# Side-chain changes in a minibinder for a Trichlorobacter protein

The target is a putative Se/S carrier protein-like domain-containing protein from Trichlorobacter, possibly one domain of it: MGQQVVAEGQYLAVFNSTHRVLKAEGLLKAQGLPIMLIPAPRAVQADCGLAIRFDENLREAVMQLLADQSLLPAFLCQLRGDEYIILQEFNHENH

The starting design is an 82-residue minibinder: DPVRPRLGMTLIDLMEQIRELRPGLRYLNRELGIILAGLPVKPDEFTEAELRGKRKAMKKMLAIYEKAYPVRYEMDAAANGN

A model of the two together, with the target as the first chain:
Amino acid sequence: MGQQVVAEGQYLAVFNSTHRVLKAEGLLKAQGLPIMLIPAPRAVQADCGLAIRFDENLREAVMQLLADQSLLPAFLCQLRGDEYIILQEFNHENH
Amino acid sequence: DPVRPRLGMTLIDLMEQIRELRPGLRYLNRELGIILAGLPVKPDEFTEAELRGKRKAMKKMLAIYEKAYPVRYEMDAAANGN
């Protein structure tokens, strides 16, 4: 099995706006959170084509910071068993 | 070597990642074009410096996948080339 861009158990925060995902990336990196901007996997339907990937243990820290700055994604998903499982969907004004 | 971790992806997955990155780069080029043309921008937009930095990073990311694709292709051809 070759290496994947997203590993089992990792989260993707998926955005519907290129502006928002780039703002979120900058915010999270400025706080020292080890996230990575990646192209959204084919199986994940993302309007802007970009997502933020982060490790399983970072869920609370990442999502709280995004909520505090009104930069929540369209949805949060997790790679489990070769499928992306949607964990949360968010309503936001900048779709 | 940033290409090596991507060689575990299939050719189809690599192609799809390239296809997803190109629209992001087009967005950045368009936003830079608006600023350089002196046209009105929305109040919450990035500065020129921010856009140039993000474009550079995205070009680097796209280049990694674009380099991985032909190497993966050759690896697959070698595995099937008997």

The site on the target includes helix residues T18, H19, L22, K23, E25 and G26, strand residues M36 to P39 and L50, and loop residues Q3 to V5, R42 and D47 to G49.

All structures and outcomes here are computed predictions, untested by experiment. Each variant changes the best binder so far, called the baseline, and is compared with it.

## Helix 2 and the following loop

Problem: The starting design has no reliable pose on the target, so its contacts are unknown. What does I12Q, in helix 2, do?

Solution: Predicted binding is weaker, and the starting design remains the baseline. The variant also lacks a reliable pose, so contacts cannot explain the result.

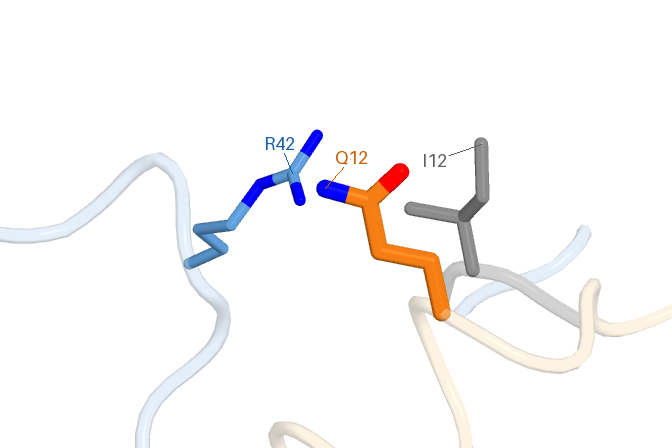
I12Q near target R42, with the old side chain gray, the new one orange and target residues blue. Throughout, dashed lines are the polar contacts of just the one model drawn; a bond that most other predictions lack is treated as absent in the text.

Problem: E16Y+F46L adds an aromatic ring to helix 2 and removes one from the loop, at positions with no established contacts. How does the pair fare?

Solution: Predicted affinity falls, and neither change is kept. The pose stays uncertain, and the two effects cannot be separated.

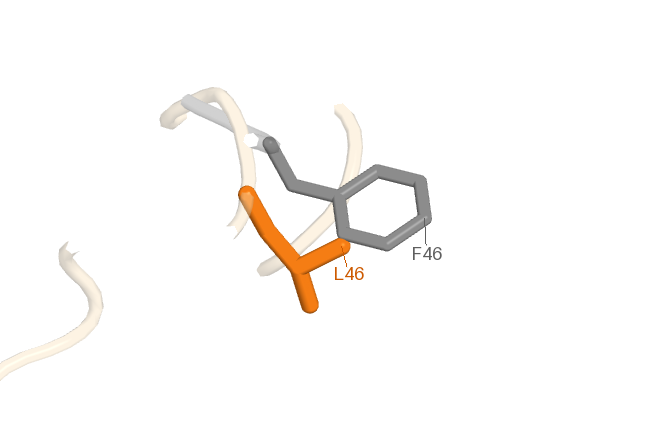
Close-up of the binder's F46L change.

Problem: Q17S shortens a polar side chain in helix 2 whose partners are likewise unknown. What follows?

Solution: Predicted binding is far stronger, and this variant becomes the baseline. The binder now has a well-defined pose, with S17 against target P39. A small side chain probably lets the helix approach more closely than glutamine allows.

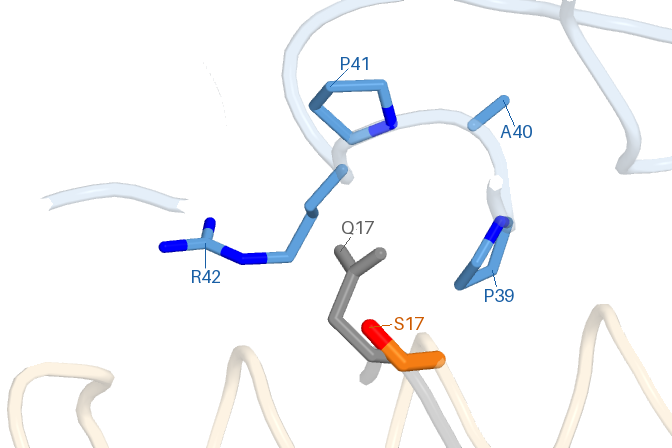
Q17S beside target P39, A40, P41 and R42.

## Around target R42 and P39

Problem: Binder D13 forms a salt bridge with target R42. What is the effect of D13W?

Solution: The change is computed to be highly unfavorable and leaves no dependable pose. Tryptophan removes the charge that complements arginine and adds bulk, and either could be responsible.

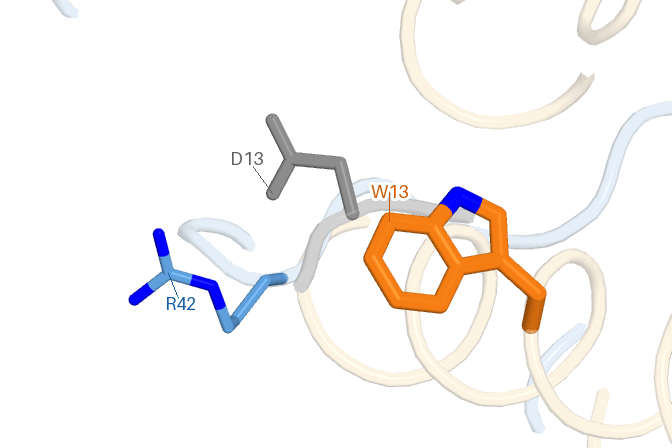
D13W next to target R42.

Problem: D13N+K54A neutralizes two binder residues. D13 pairs with target R42, while K54, in helix 3, pairs with target E25, rests on L22 and hydrogen-bonds to its backbone. What happens?

Solution: Predicted affinity falls sharply, and the placement becomes uncertain. Losing two salt bridges is a plausible cause, though neither change is tested alone.

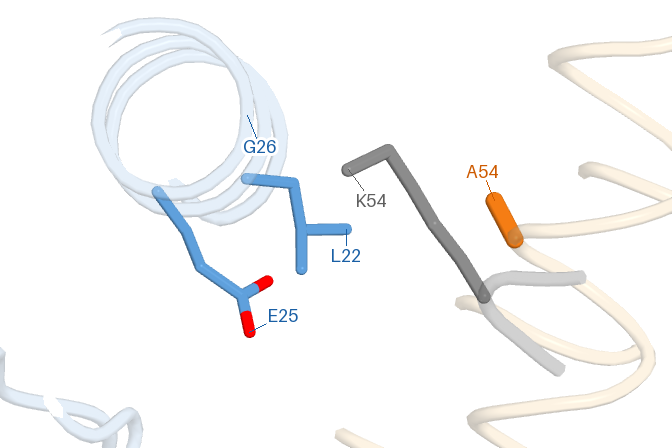
K54A with target L22, E25 and G26.

Problem: Binder S17 lies against target P39. How does the more hydrophobic S17V compare?

Solution: Predicted binding is much weaker, with no clear pose, so S17 stays. Branched valine, like glutamine, is larger than serine, which suggests that space here is tight.

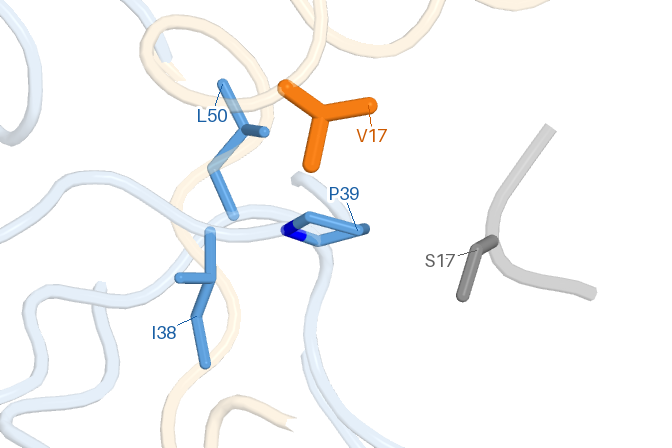
S17V near target I38, P39 and L50.

## The target's helical face and strands

Problem: Binder Y27, in helix 2, covers target T18, H19 and L22 and hydrogen-bonds to H19. What does Y27S do?

Solution: It is expected to reduce affinity greatly, and the binder has no settled position. Serine retains a hydroxyl but is probably too short to replace the ring's broad contact.

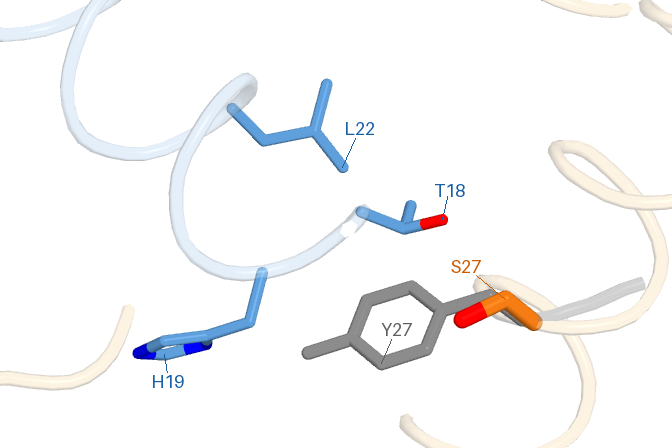
Y27S facing target T18, H19 and L22.

Problem: In the binder's loop, the backbone of D44 hydrogen-bonds to target K23, and F46 nestles against target H19, L22 and K23. How does D44T+F46R fare?

Solution: The pair is computed to be strongly unfavorable, leaving the pose unresolved. Arginine may suit this patch poorly beside the target's positive K23, but D44T could also contribute.

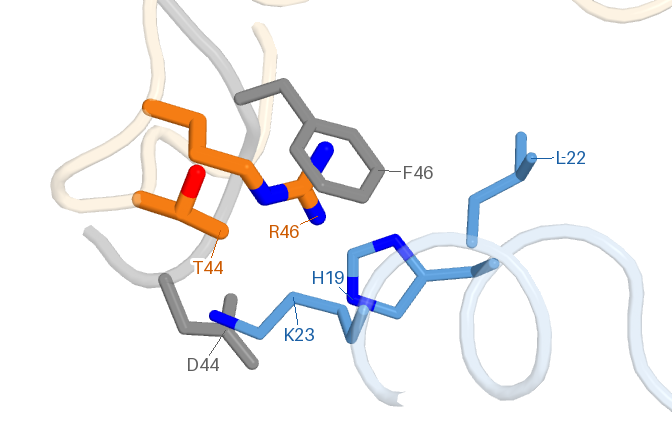
D44T+F46R with target H19, L22 and K23.

Problem: Binder L21, one turn beyond S17, also touches target P39. What comes of L21D?

Solution: Predicted affinity falls steeply, and no contacts can be assigned with confidence. A charged carboxylate is probably a poor substitute for leucine against the nonpolar proline ring.

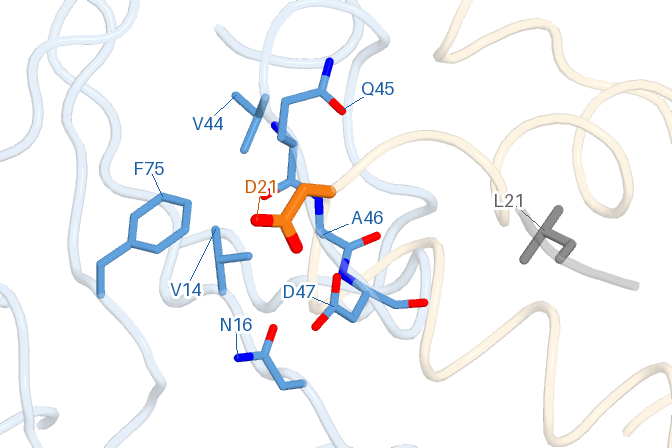
L21D with target residues including V44, Q45, A46 and D47.

Problem: Binder K54 has a salt bridge to target E25, plus packing and a hydrogen bond at L22. What does K54Y yield?

Solution: Much weaker binding is predicted, without a trustworthy pose. Tyrosine offers packing surface but, like the earlier alanine, no positive charge, so the pairing with E25 may matter.

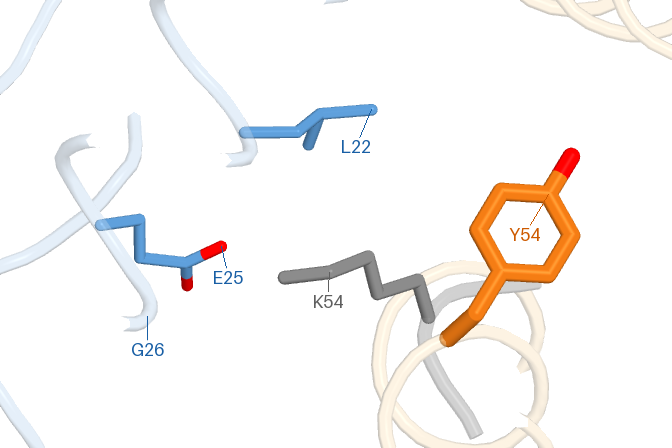
K54Y beside target L22, E25 and G26.

Problem: Binder M61, in helix 3, leans on target L37. What is the result of M61A?

Solution: A large reduction in affinity is expected, and the pose becomes doubtful. Trimming methionine may leave a hydrophobic gap at the interface or within the binder. The baseline still carries only Q17S.

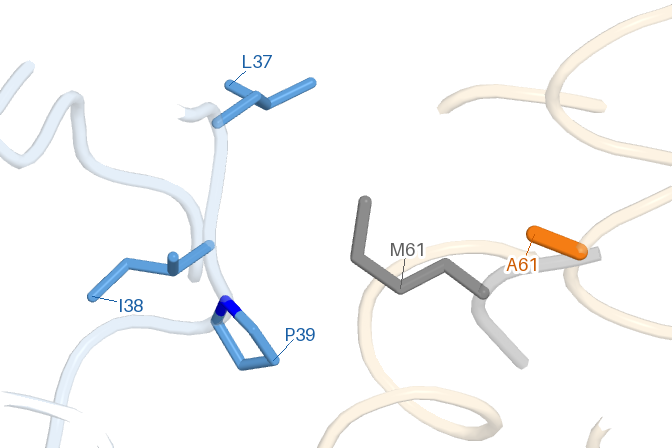
M61A near target L37, I38 and P39.

## Around target P39, G49 and H19

Problem: Binder E20, in helix 2, contacts target P39 and G49. How does E20S compare?

Solution: Predicted affinity rises substantially, and E20S joins the baseline. S20 touches the same two residues, so the gain may come from removing bulk or charge from a close approach. Binder Y27 loses its hydrogen bond to target H19, suggesting that this bond is dispensable.

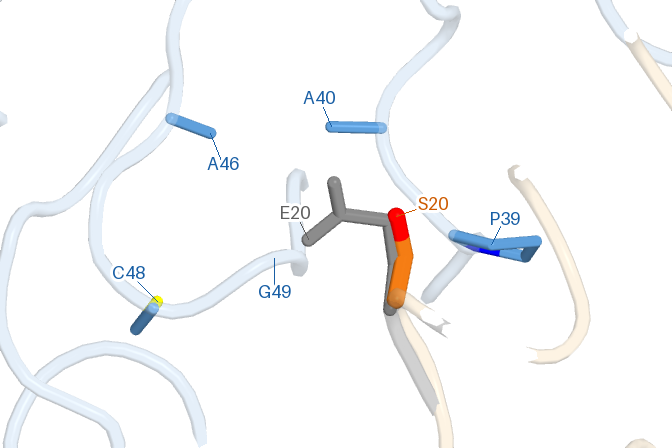
E20S among target P39, A40, A46, C48 and G49.

Problem: L21F replaces the leucine resting on target P39 with an aromatic residue. What happens?

Solution: Predicted binding is far weaker, and the binder cannot be placed reliably. The rigid ring may not fit. Together with L21D, this suggests that the position needs both nonpolar character and a suitable shape.

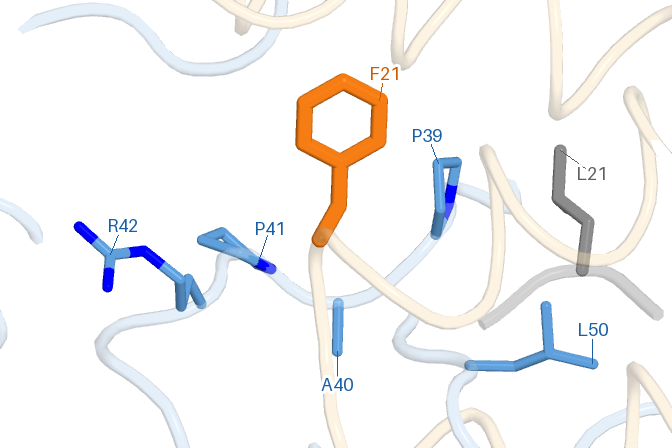
L21F near target P39, A40, P41, R42 and L50.

Problem: F46Y adds a hydroxyl to the binder ring that meets target H19, L22 and K23. What is its effect?

Solution: It is computed to be very unfavorable, with no convincing pose, and F46 stays. The hydroxyl may crowd its neighbors or be buried without a partner. Both tyrosine and the earlier arginine add polarity here.

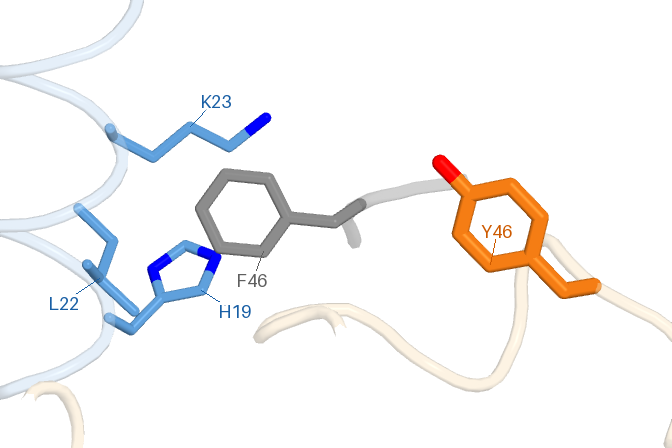
F46Y facing target H19, L22 and K23.

## Target loop residues R42 to G49

Problem: In helix 2, binder E16 lies against target R42, and P23 only grazes target C48. How does E16S+P23K fare?

Solution: The pair is expected to enhance affinity, and both changes enter the baseline. S16 still touches R42, while binder K23 hydrogen-bonds to the backbone of target D47. Binder S20 loses contact with P39 but gains a hydrogen bond to the G49 backbone, and binder R6 now meets target V5. The new bonds, or removing proline from a helix, may help, but neither change can be credited alone.

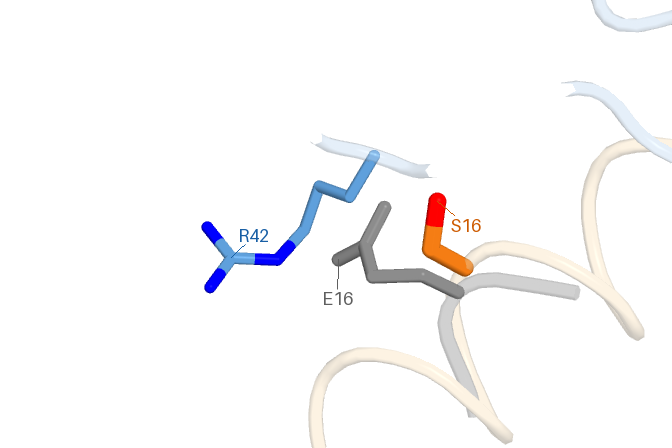
E16S next to target R42.

Problem: S16A removes the hydroxyl from the binder serine touching target R42. What follows?

Solution: Predicted affinity is essentially unchanged, and the baseline keeps S16. Alanine contacts R42 too, so the hydroxyl appears to contribute little.

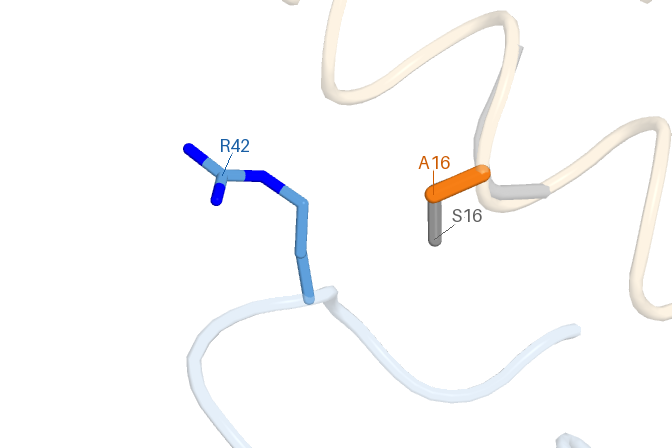
S16A beside target R42.

## The whole interface

The best design overall is Q17S+E20S+E16S+P23K, with a confidently modelled interface and far stronger predicted binding than the start: DPVRPRLGMTLIDLMSSIRSLRKGLRYLNRELGIILAGLPVKPDEFTEAELRGKRKAMKKMLAIYEKAYPVRYEMDAAANGN

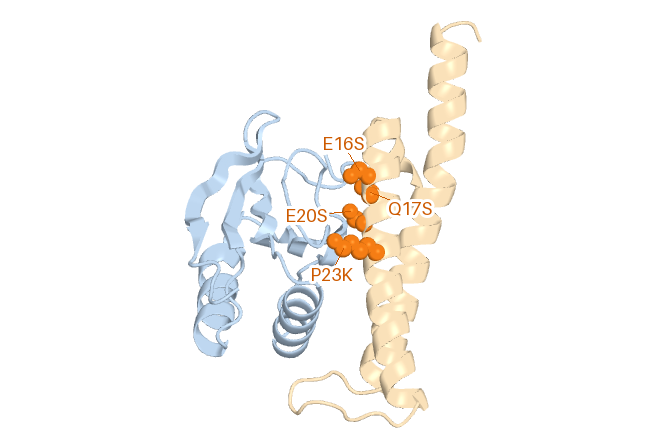
The final complex, with the target pale blue, the binder pale orange and side chains that differ from the start as orange spheres.

The predictions favor small side chains where helix 2 passes target P39 and G49, above all serine at binder positions 17 and 20. Serine and alanine serve about equally at 16, and lysine at 23 reaches the target's backbone, though its support comes only from a paired change.

Around these positions, they favor nonpolar packing: binder L21 on target P39, and binder Y27 and F46 on target H19 and L22. Methionine is preferred to alanine at 61, although it is not among the final contacts. Charge pairs complete the interface, with binder D13 opposite target R42 and binder K54 opposite target E25.

The predictions disfavor larger residues at 17, aspartate or phenylalanine at 21, added polarity at 46, trimming Y27 or M61, and replacing either salt-bridging residue with a neutral aromatic one.